Client: The target is a cyclophilin TM1367-like domain-containing protein from Chloroflexota.

Target sequence: MTRIIIISSDSIQLEAELNDTATADAIWNTLPYEARGSTWGDELYFAIPEELNLDLENGQDVVEIGDLGYWPVGNAFCIFFGSTPASTDERPRPASPVTVVGKVLGDATRLREVRAGVLVYVNKKV

Starting nanobody, numbered sequentially: QVQLQESGGGLVQPGGSLRLSCAASGTIISDNIVGWYRQAPGKERELVASIDGSGWTYYAESVEGRFTISRDNVKNTLYLQMNSLKPEDTAMYYCRDWDSRSWGQGTQVTVSS

Co-folded model of the target and the binder:
């Protein structure tokens, strides 16, 4: 079953598709929520209100533009839209490995308009 | 127009300490993500430590507990305190202002007995 979420802030609304990982299932079951976003290069991340306490599921140290991640260290949901301070090329590199839990539908680079500290809303698409 | 000038590198014995400095002009580092990177011969350049506008710090696992990043916003200068140095810390160390994509020219750190 296809699970689509809506990620929005004052200036941006994006859709993303969750994958079939157990981590994605856990994230789906926390929705909806809002959180304050932080940035680290071209990565937007925010704490999940509920502590998931999940280990990495096929952890990745390099991801693709548009990937959604779960970062256990910060109990965070991450959205990658370009290179980060850890990157050695144009591919996003998280600060430490993440579980990839889905992918943005459409143009993730629109997130470059989002500033740190903005409220981010995450909802299920019905 | 953004300029970053590193200093403080040198030759040191294992277990020793060094403090690197990066004087910045043309950018205000207190607002930016700034960091130290290193490159050993034949290796990729890697992020060692960074600090953002809010004061949030990141350290590579290989240096955590030994290195400390800090900045002086009045002097617009970034620092890296390196303690308990090991031979594998030998590299050219670069300062970077992520927001401007600017790099310094680097300062050499050599750890050998």
């Amino acid at each position: 079953m296809t699970r689509i979420i809506i990620i929005s802030s004052d200036s941006i609304q994006l859709e993303a598709e969750l994958n079939d990982t157990a981590t994605a299932d856990a994230i789906w079951n926390t929705l909806p929520y809002e959180a304050r976003g932080s940035t680290w290069g071209d990565e937007l991340y925010f704490a999940i209100p509920e502590e998931l306490n999940l280990d990495l599921e096929n952890g990745q140290d390099v991801v693709e533009i548009g990937d959604l991640g779960y970062w256990p260290v910060g109990n965070a949901f991450c959205i990658f839209f370009g290179s980060t301070p850890a990157s050695t090329d144009e591919r996003p590199r998280p600060a430490s490995p993440v579980t990839v839990v889905g992918k943005v539908l459409g143009d993730a680079t629109r997130l470059r308009e989002v500033r740190a500290g903005v409220l981010v809303y995450v909802n299920k698409k019905v | 127009q953004v300029q970053l000038q590193e200093s403080g590198g040198g030759l040191v014995q294992p277990g020793g300490s060094l403090r690197l400095s990066c004087a910045a002009s043309g950018t205000i580092i207190s607002d930016n993500i700034v960091g130290w990177y290193r490159q050993a011969p034949g290796k990729e350049r890697e992020l060692v430590a960074s600090i953002d506008g809010s004061g949030w710090t990141y350290y590579a696992e290989s240096v955590e507990g030994r290195f400390t990043i800090s900045r002086d916003n009045v002097k617009n200068t970034l620092y890296l305190q390196m303690n308990s140095l090991k031979p594998e810390d030998t590299a050219m160390y670069y300062c970077r202002d992520w927001d401007s994509r600017s790099w310094g020219q680097g300062t050499q750190v050599t750890v050998s007995s």

Consultant: Every structure and outcome here is a computed prediction, and none comes from an experiment.

Client: What does the first round, S50Q+Y58F+R101Q, do to the nanobody?

Consultant: It brings a large predicted loss. In the starting design, CDR2's S50 grazes target W40, Y58 rests against target W40 and A95, and CDR3's R101 has no lasting partner. The variant cannot be placed reliably, so no single substitution can be blamed.

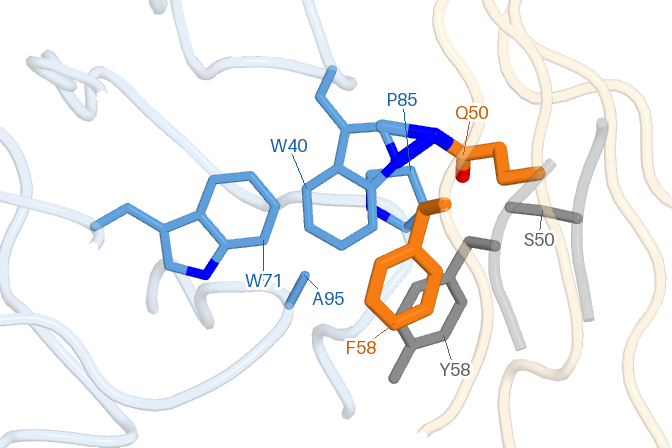
Y58F and S50Q near target W40, W71, P85 and A95, with old side chains gray, new ones orange and target residues blue. Throughout, dashed lines are the polar contacts of just the one model drawn; some don't hold up in repeat predictions, and the text doesn't count them.

Client: And I33T, in CDR1?

Consultant: Predicted binding is improved, making this the template, the best design so far. Isoleucine lies against target W40 and P85, whereas threonine, smaller and bearing a hydroxyl, hydrogen-bonds to the target backbone at T39. CDR2 also engages further: S50 and D52 hydrogen-bond to target W40 and Y45, respectively, and W56 meets target W71. A polar anchor may seat both loops better.

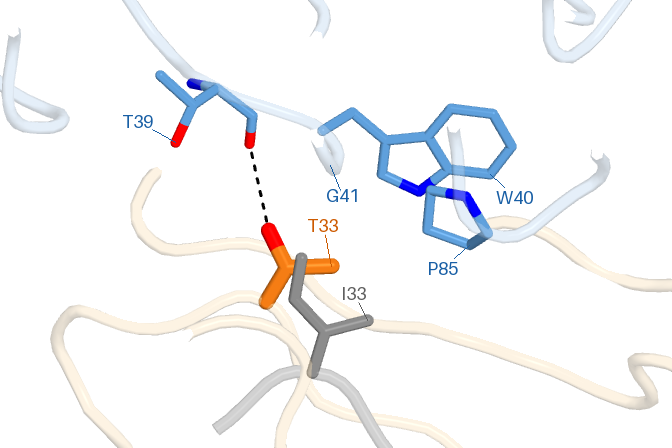
I33T with target T39, W40, G41 and P85.

Client: How does D52W fare in CDR2?

Consultant: It is far inferior by the score. Aspartate's hydrogen bond to target Y45 is given up for a bulky ring that probably lacks room, and no dependable binding arrangement emerges.

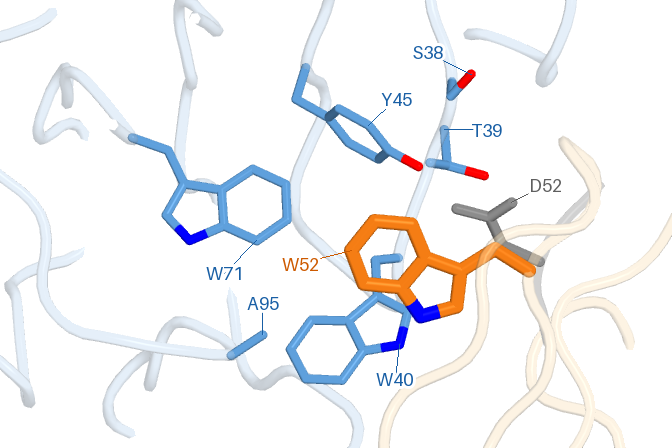
D52W with target S38, T39, W40, Y45, W71 and A95.

Client: What about S50G+W98M+R101S?

Consultant: Predicted binding is essentially unchanged, so the template stays. G50 gives up the hydrogen bond to target W40, and S101 loses the salt bridge R101 now makes with target D42. In CDR3, M98 keeps tryptophan's contacts with target G41, T84 and P85, though not S83, while binder T33 gains P85. Either the lost interactions matter little or the changes offset each other.

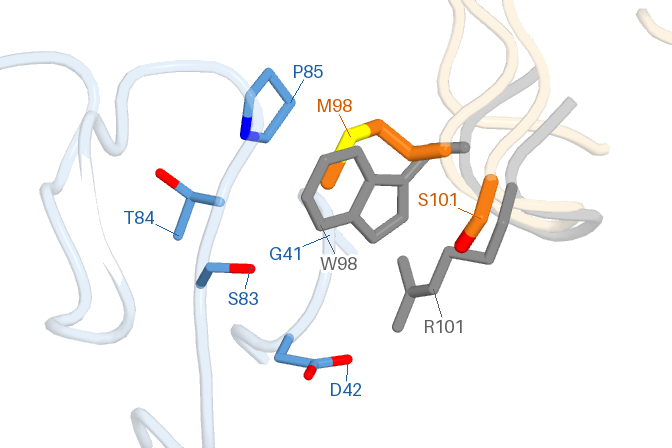
W98M and R101S with target G41, D42, S83, T84 and P85.

Client: What comes of D99R, in CDR3?

Consultant: A predicted gain, and it is carried forward. Aspartate has no consistent contact, and arginine sits near target R115, a like charge, which does not explain the gain. The benefit may be indirect: binder T33 adds a hydrogen bond to the target's G41 backbone and nestles against G41 and P85, although binder L47 and W98 shed some contacts.

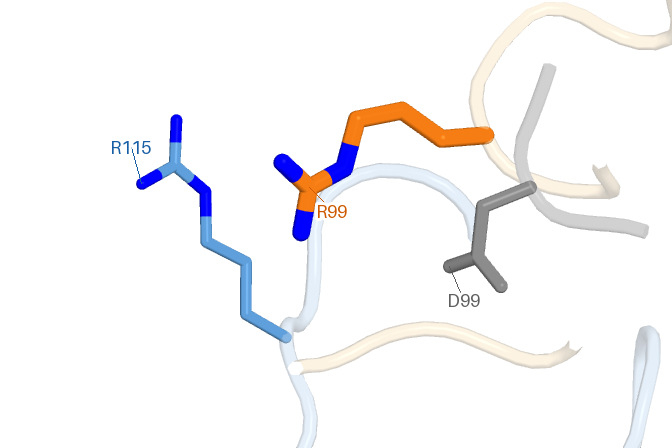
D99R with target R115.

Client: How about G53A, in CDR2?

Consultant: Predicted binding is reduced. Glycine skims target T39 and A116, alanine only A116, and binder D52 slips off target W40. The loop may need glycine's small size or backbone freedom.

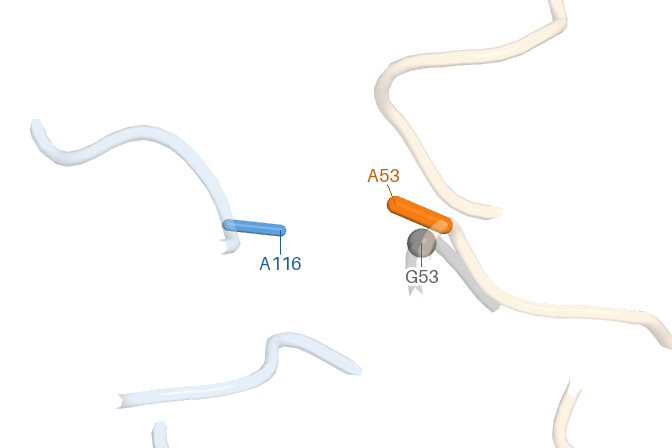
G53A with target A116.

Client: And Y58D?

Consultant: That variant is inferior by the score. Tyrosine spans target W40 and A95, while aspartate reaches only W40. A short, charged side chain is probably a poor cover for this nonpolar patch.

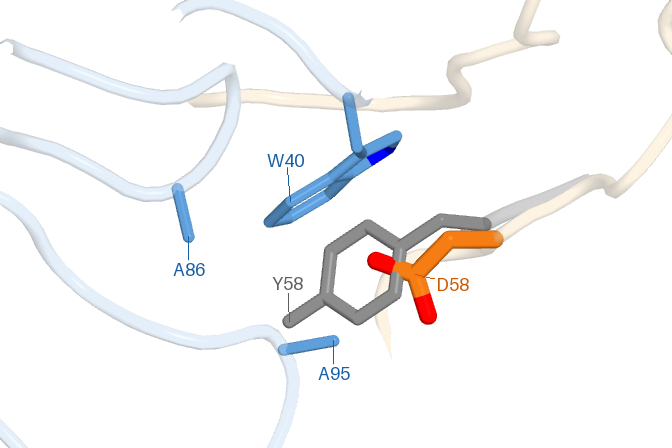
Y58D with target W40, A86 and A95.

Client: What happens with G53V+S54E+R101Y?

Consultant: Predicted binding falls sharply, with no trustworthy placement on the target. In the template, G53 lies by target T39 and A116, S54 brushes target S38 and Y45, and R101 pairs with target D42. Since even alanine costs something at 53, valine is a suspect, but its effect is not isolated.

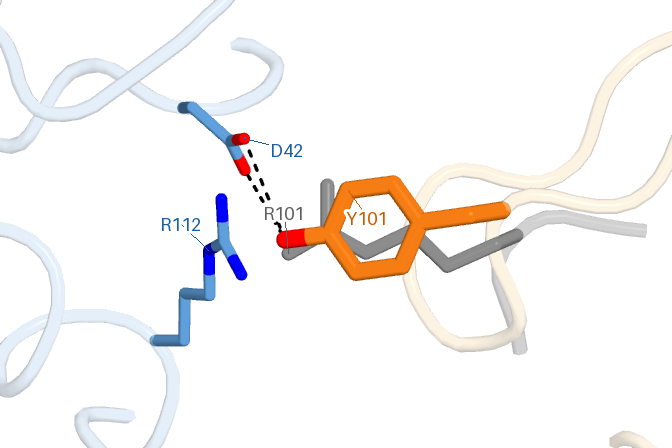
R101Y with target D42 and R112.

Client: And S54A alone?

Consultant: The score is about level, and the template stands. Alanine touches target S38 and Y45 as lightly as serine does, and binder Y58 picks up target A86. The serine hydroxyl seems dispensable.

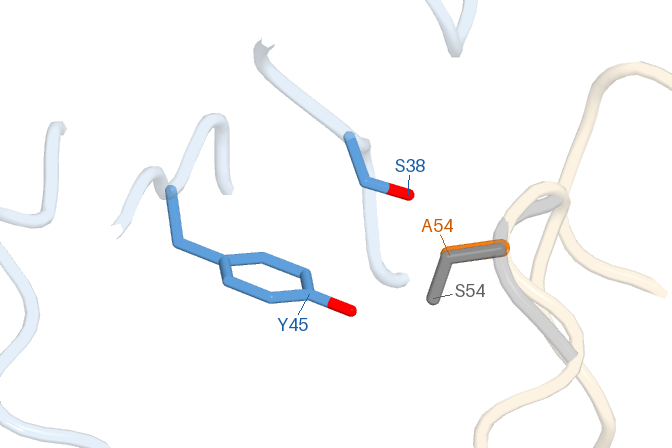
S54A with target S38 and Y45.

Client: What does T33G do?

Consultant: It gives a predicted loss. Threonine hydrogen-bonds to the target backbone at T39 and G41 while fitting against W40, G41 and P85; glycine keeps only a faint touch on T39. Binder N32 forms a backbone-to-backbone hydrogen bond with target G41, apparently too little to compensate. With isoleucine also inferior, this position seems to want both a hydroxyl and some bulk.

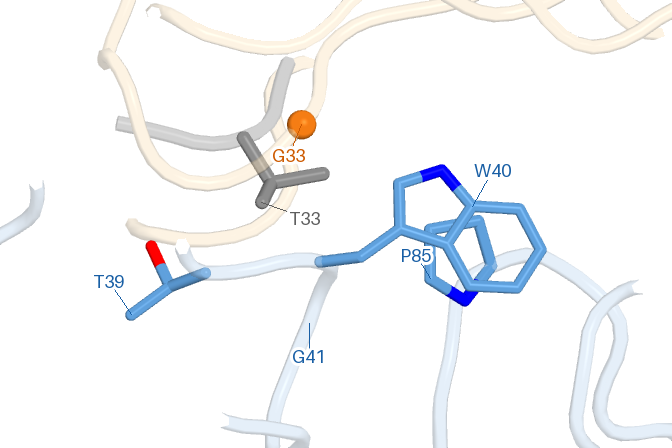
T33G with target T39, W40, G41 and P85.

Client: How does S54L+R101G compare?

Consultant: It is inferior to the template by the score. L54 makes firmer contact with target S38, to which binder D52 now hydrogen-bonds, but G101 forfeits the salt bridge to target D42. Binder T33 also leaves target P85, and D52 leaves W40. Either substitution could be responsible, especially as R101 is replaced without a net cost in round four.

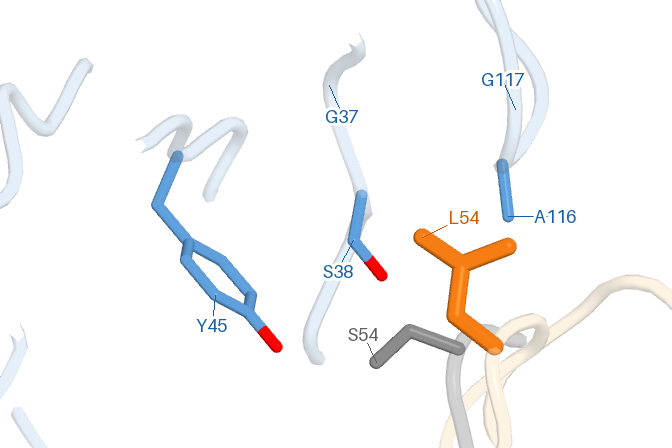
S54L with target S38, Y45 and A116.

Client: What about D52N+S54A+W56F, all in CDR2?

Consultant: This combination is superior by the score and becomes the template. N52 keeps aspartate's contact with target W40 and hydrogen bond to Y45, and adds one to the T39 backbone, plausibly because an amide can donate as well as accept. F56 retains target W40 and A95 but loses W71, while A54 stays peripheral. Binder Y58 spreads onto target P85 and A86, though binder Y37 and S50 each lose a hydrogen bond. S54A alone is neutral, which points toward the other two without separating them.

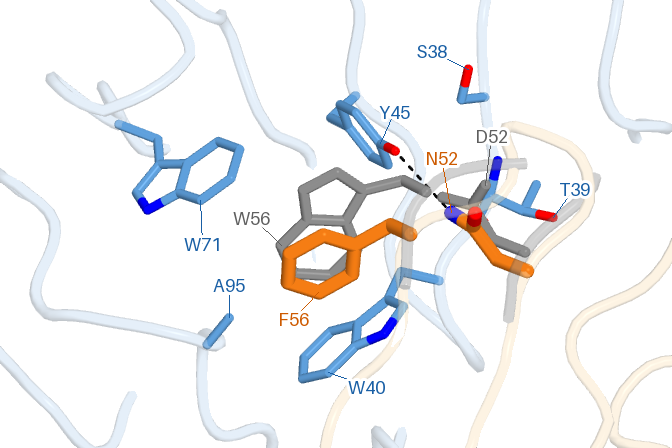
D52N and W56F with target T39, W40, Y45, W71 and A95.

Client: And I28T+N32D, in CDR1?

Consultant: Predicted binding is improved, and both substitutions join the template. Neither position holds a persistent target contact before or after. Binder W98 gains a hydrogen bond to the target's S83 backbone, so a shift in loop seating is possible, but the contacts leave the cause open.

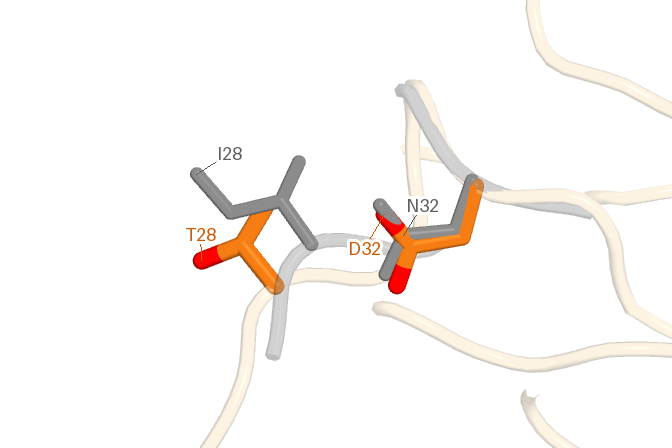
I28T and N32D, with no target residue near enough to be drawn.

Client: How does S50R+R96P+W98L turn out?

Consultant: The predicted loss is large, and the complex has no convincing geometry. In the template, S50 sits against target P85, CDR3's R96 hydrogen-bonds to target S83, and W98 covers target G41, T84 and P85 while bonding to the S83 backbone. Proline and leucine side chains cannot make those bonds, and arginine may crowd position 50, but their shares are unknown.

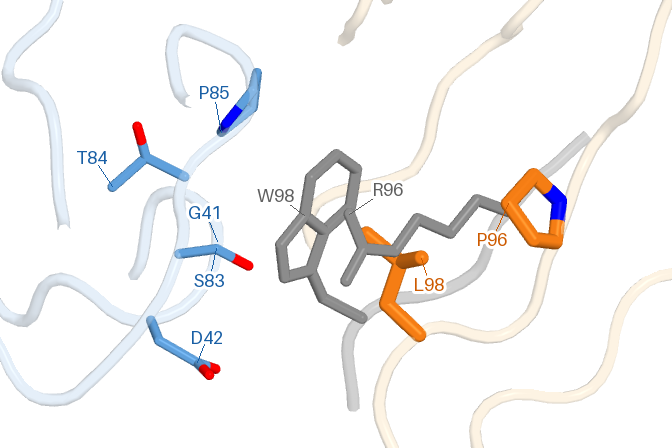
W98L and R96P, with the variant laid onto the template's pose, near target G41, D42, S83, T84 and P85.

Client: And S50F+F56M+Y58F?

Consultant: Predicted binding is greatly reduced, with no reliable fit to inspect. The original three residues together cover target W40, P85, A86 and A95. Every variant enlarging position 50 fares badly, while the one with glycine holds level, suggesting limited space. All carry other substitutions, however, and two share Y58F.

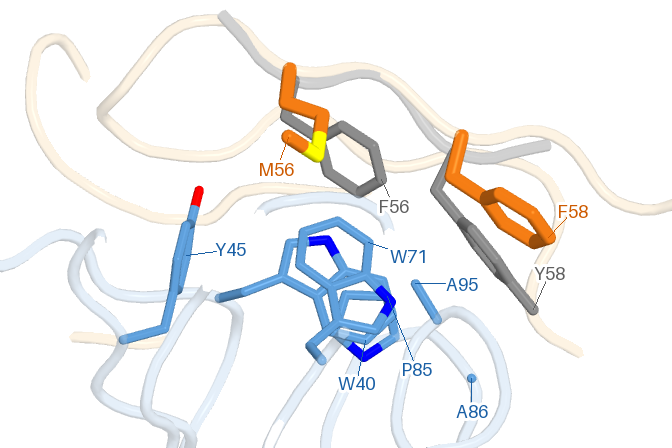
Y58F and F56M, with the variant laid onto the template's pose, near target W40, P85, A86 and A95.

Client: What does W98H give?

Consultant: No real predicted gain or loss, so the template keeps tryptophan. Histidine preserves the hydrogen bond to the target's S83 backbone and the contacts with G41 and T84. It gives up P85 but lies against S83 and hydrogen-bonds to D42. The smaller ring appears to trade nonpolar coverage evenly for polar contact.

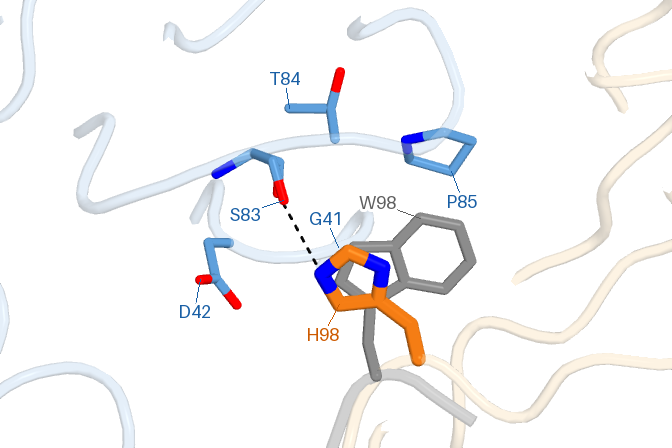
W98H with target G41, D42, S83, T84 and P85.

Client: How about Y58L?

Consultant: Predicted binding is about the same, and tyrosine stays. Leucine still covers target W40, P85 and A86, missing only A95. Given the loss with aspartate on an earlier template, nonpolar bulk seems to matter more here than an aromatic ring or hydroxyl.

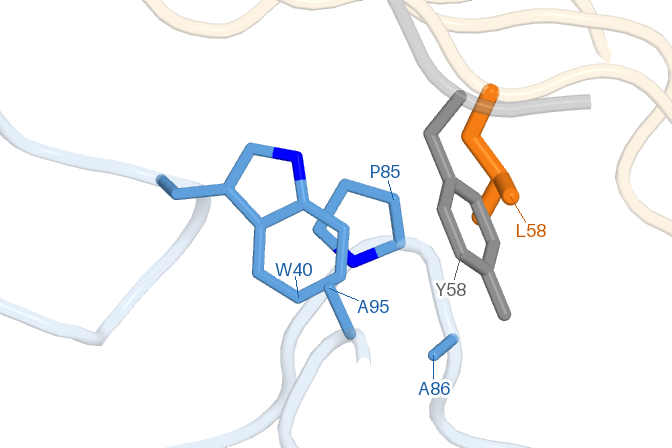
Y58L with target W40, P85, A86 and A95.

Client: And N52L?

Consultant: It is inferior by the score. Leucine lies against target W40 and W71, and its backbone hydrogen-bonds to Y45, but asparagine's bond to the target's T39 backbone disappears. Binder T33 loses its own bond to T39, and F56 comes off W40. Binder Y37 and S50 regain hydrogen bonds, apparently without making up the difference. Together with D52W, this suggests that position 52 suits a compact polar residue.

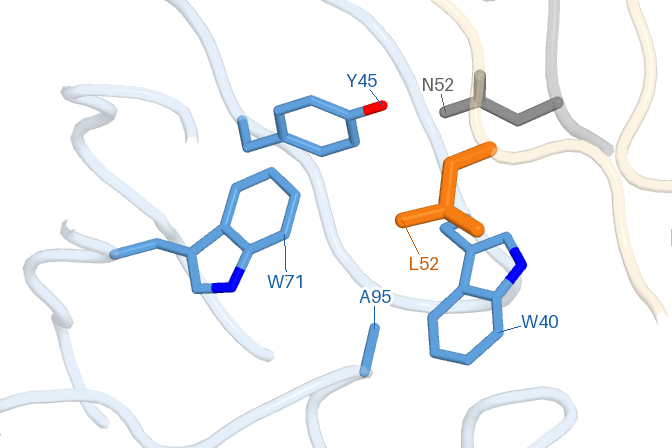
N52L, with the template laid onto the variant's pose, near target W40, Y45, W71 and A95.

Client: Which design is best overall?

Consultant: The template from round thirteen, carrying I28T+N32D+I33T+D52N+S54A+W56F+D99R. It is far superior to the start by the score, and its interface is predicted with confidence.

Final sequence: QVQLQESGGGLVQPGGSLRLSCAASGTTISDDTVGWYRQAPGKERELVASINGAGFTYYAESVEGRFTISRDNVKNTLYLQMNSLKPEDTAMYYCRDWRSRSWGQGTQVTVSS

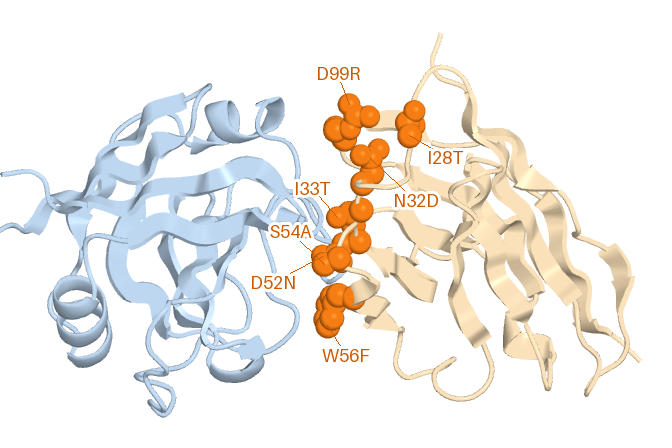
The whole final complex, with the target pale blue, the binder pale orange and side chains that differ from the start as orange spheres.

Client: What does this target want from a binder?

Consultant: The predictions favor small polar anchors beside a nonpolar cover for target W40 and P85. Threonine at binder position 33 bonds to the target backbone at T39 and G41, and asparagine at 52 links T39 and Y45. Binder F56 and Y58 cover target W40 and A95, with Y58 extending over P85 and A86; leucine also serves at 58.

In CDR3, they favor a hydrogen-bonding ring at 98, tryptophan or histidine, against target G41, S83 and T84, though methionine is tolerated in one combination. Binder R96 bonds to target S83 and R101 pairs with target D42, but neither is tested alone. Arginine is preferred to aspartate at 99, and T28 with D32 helps as a pair, for reasons the contacts do not settle.

The predictions argue against isoleucine or glycine at 33, large nonpolar residues at 52, and aspartate at 58. They favor keeping glycine at 53 and, less certainly, small side chains at 50 and 54.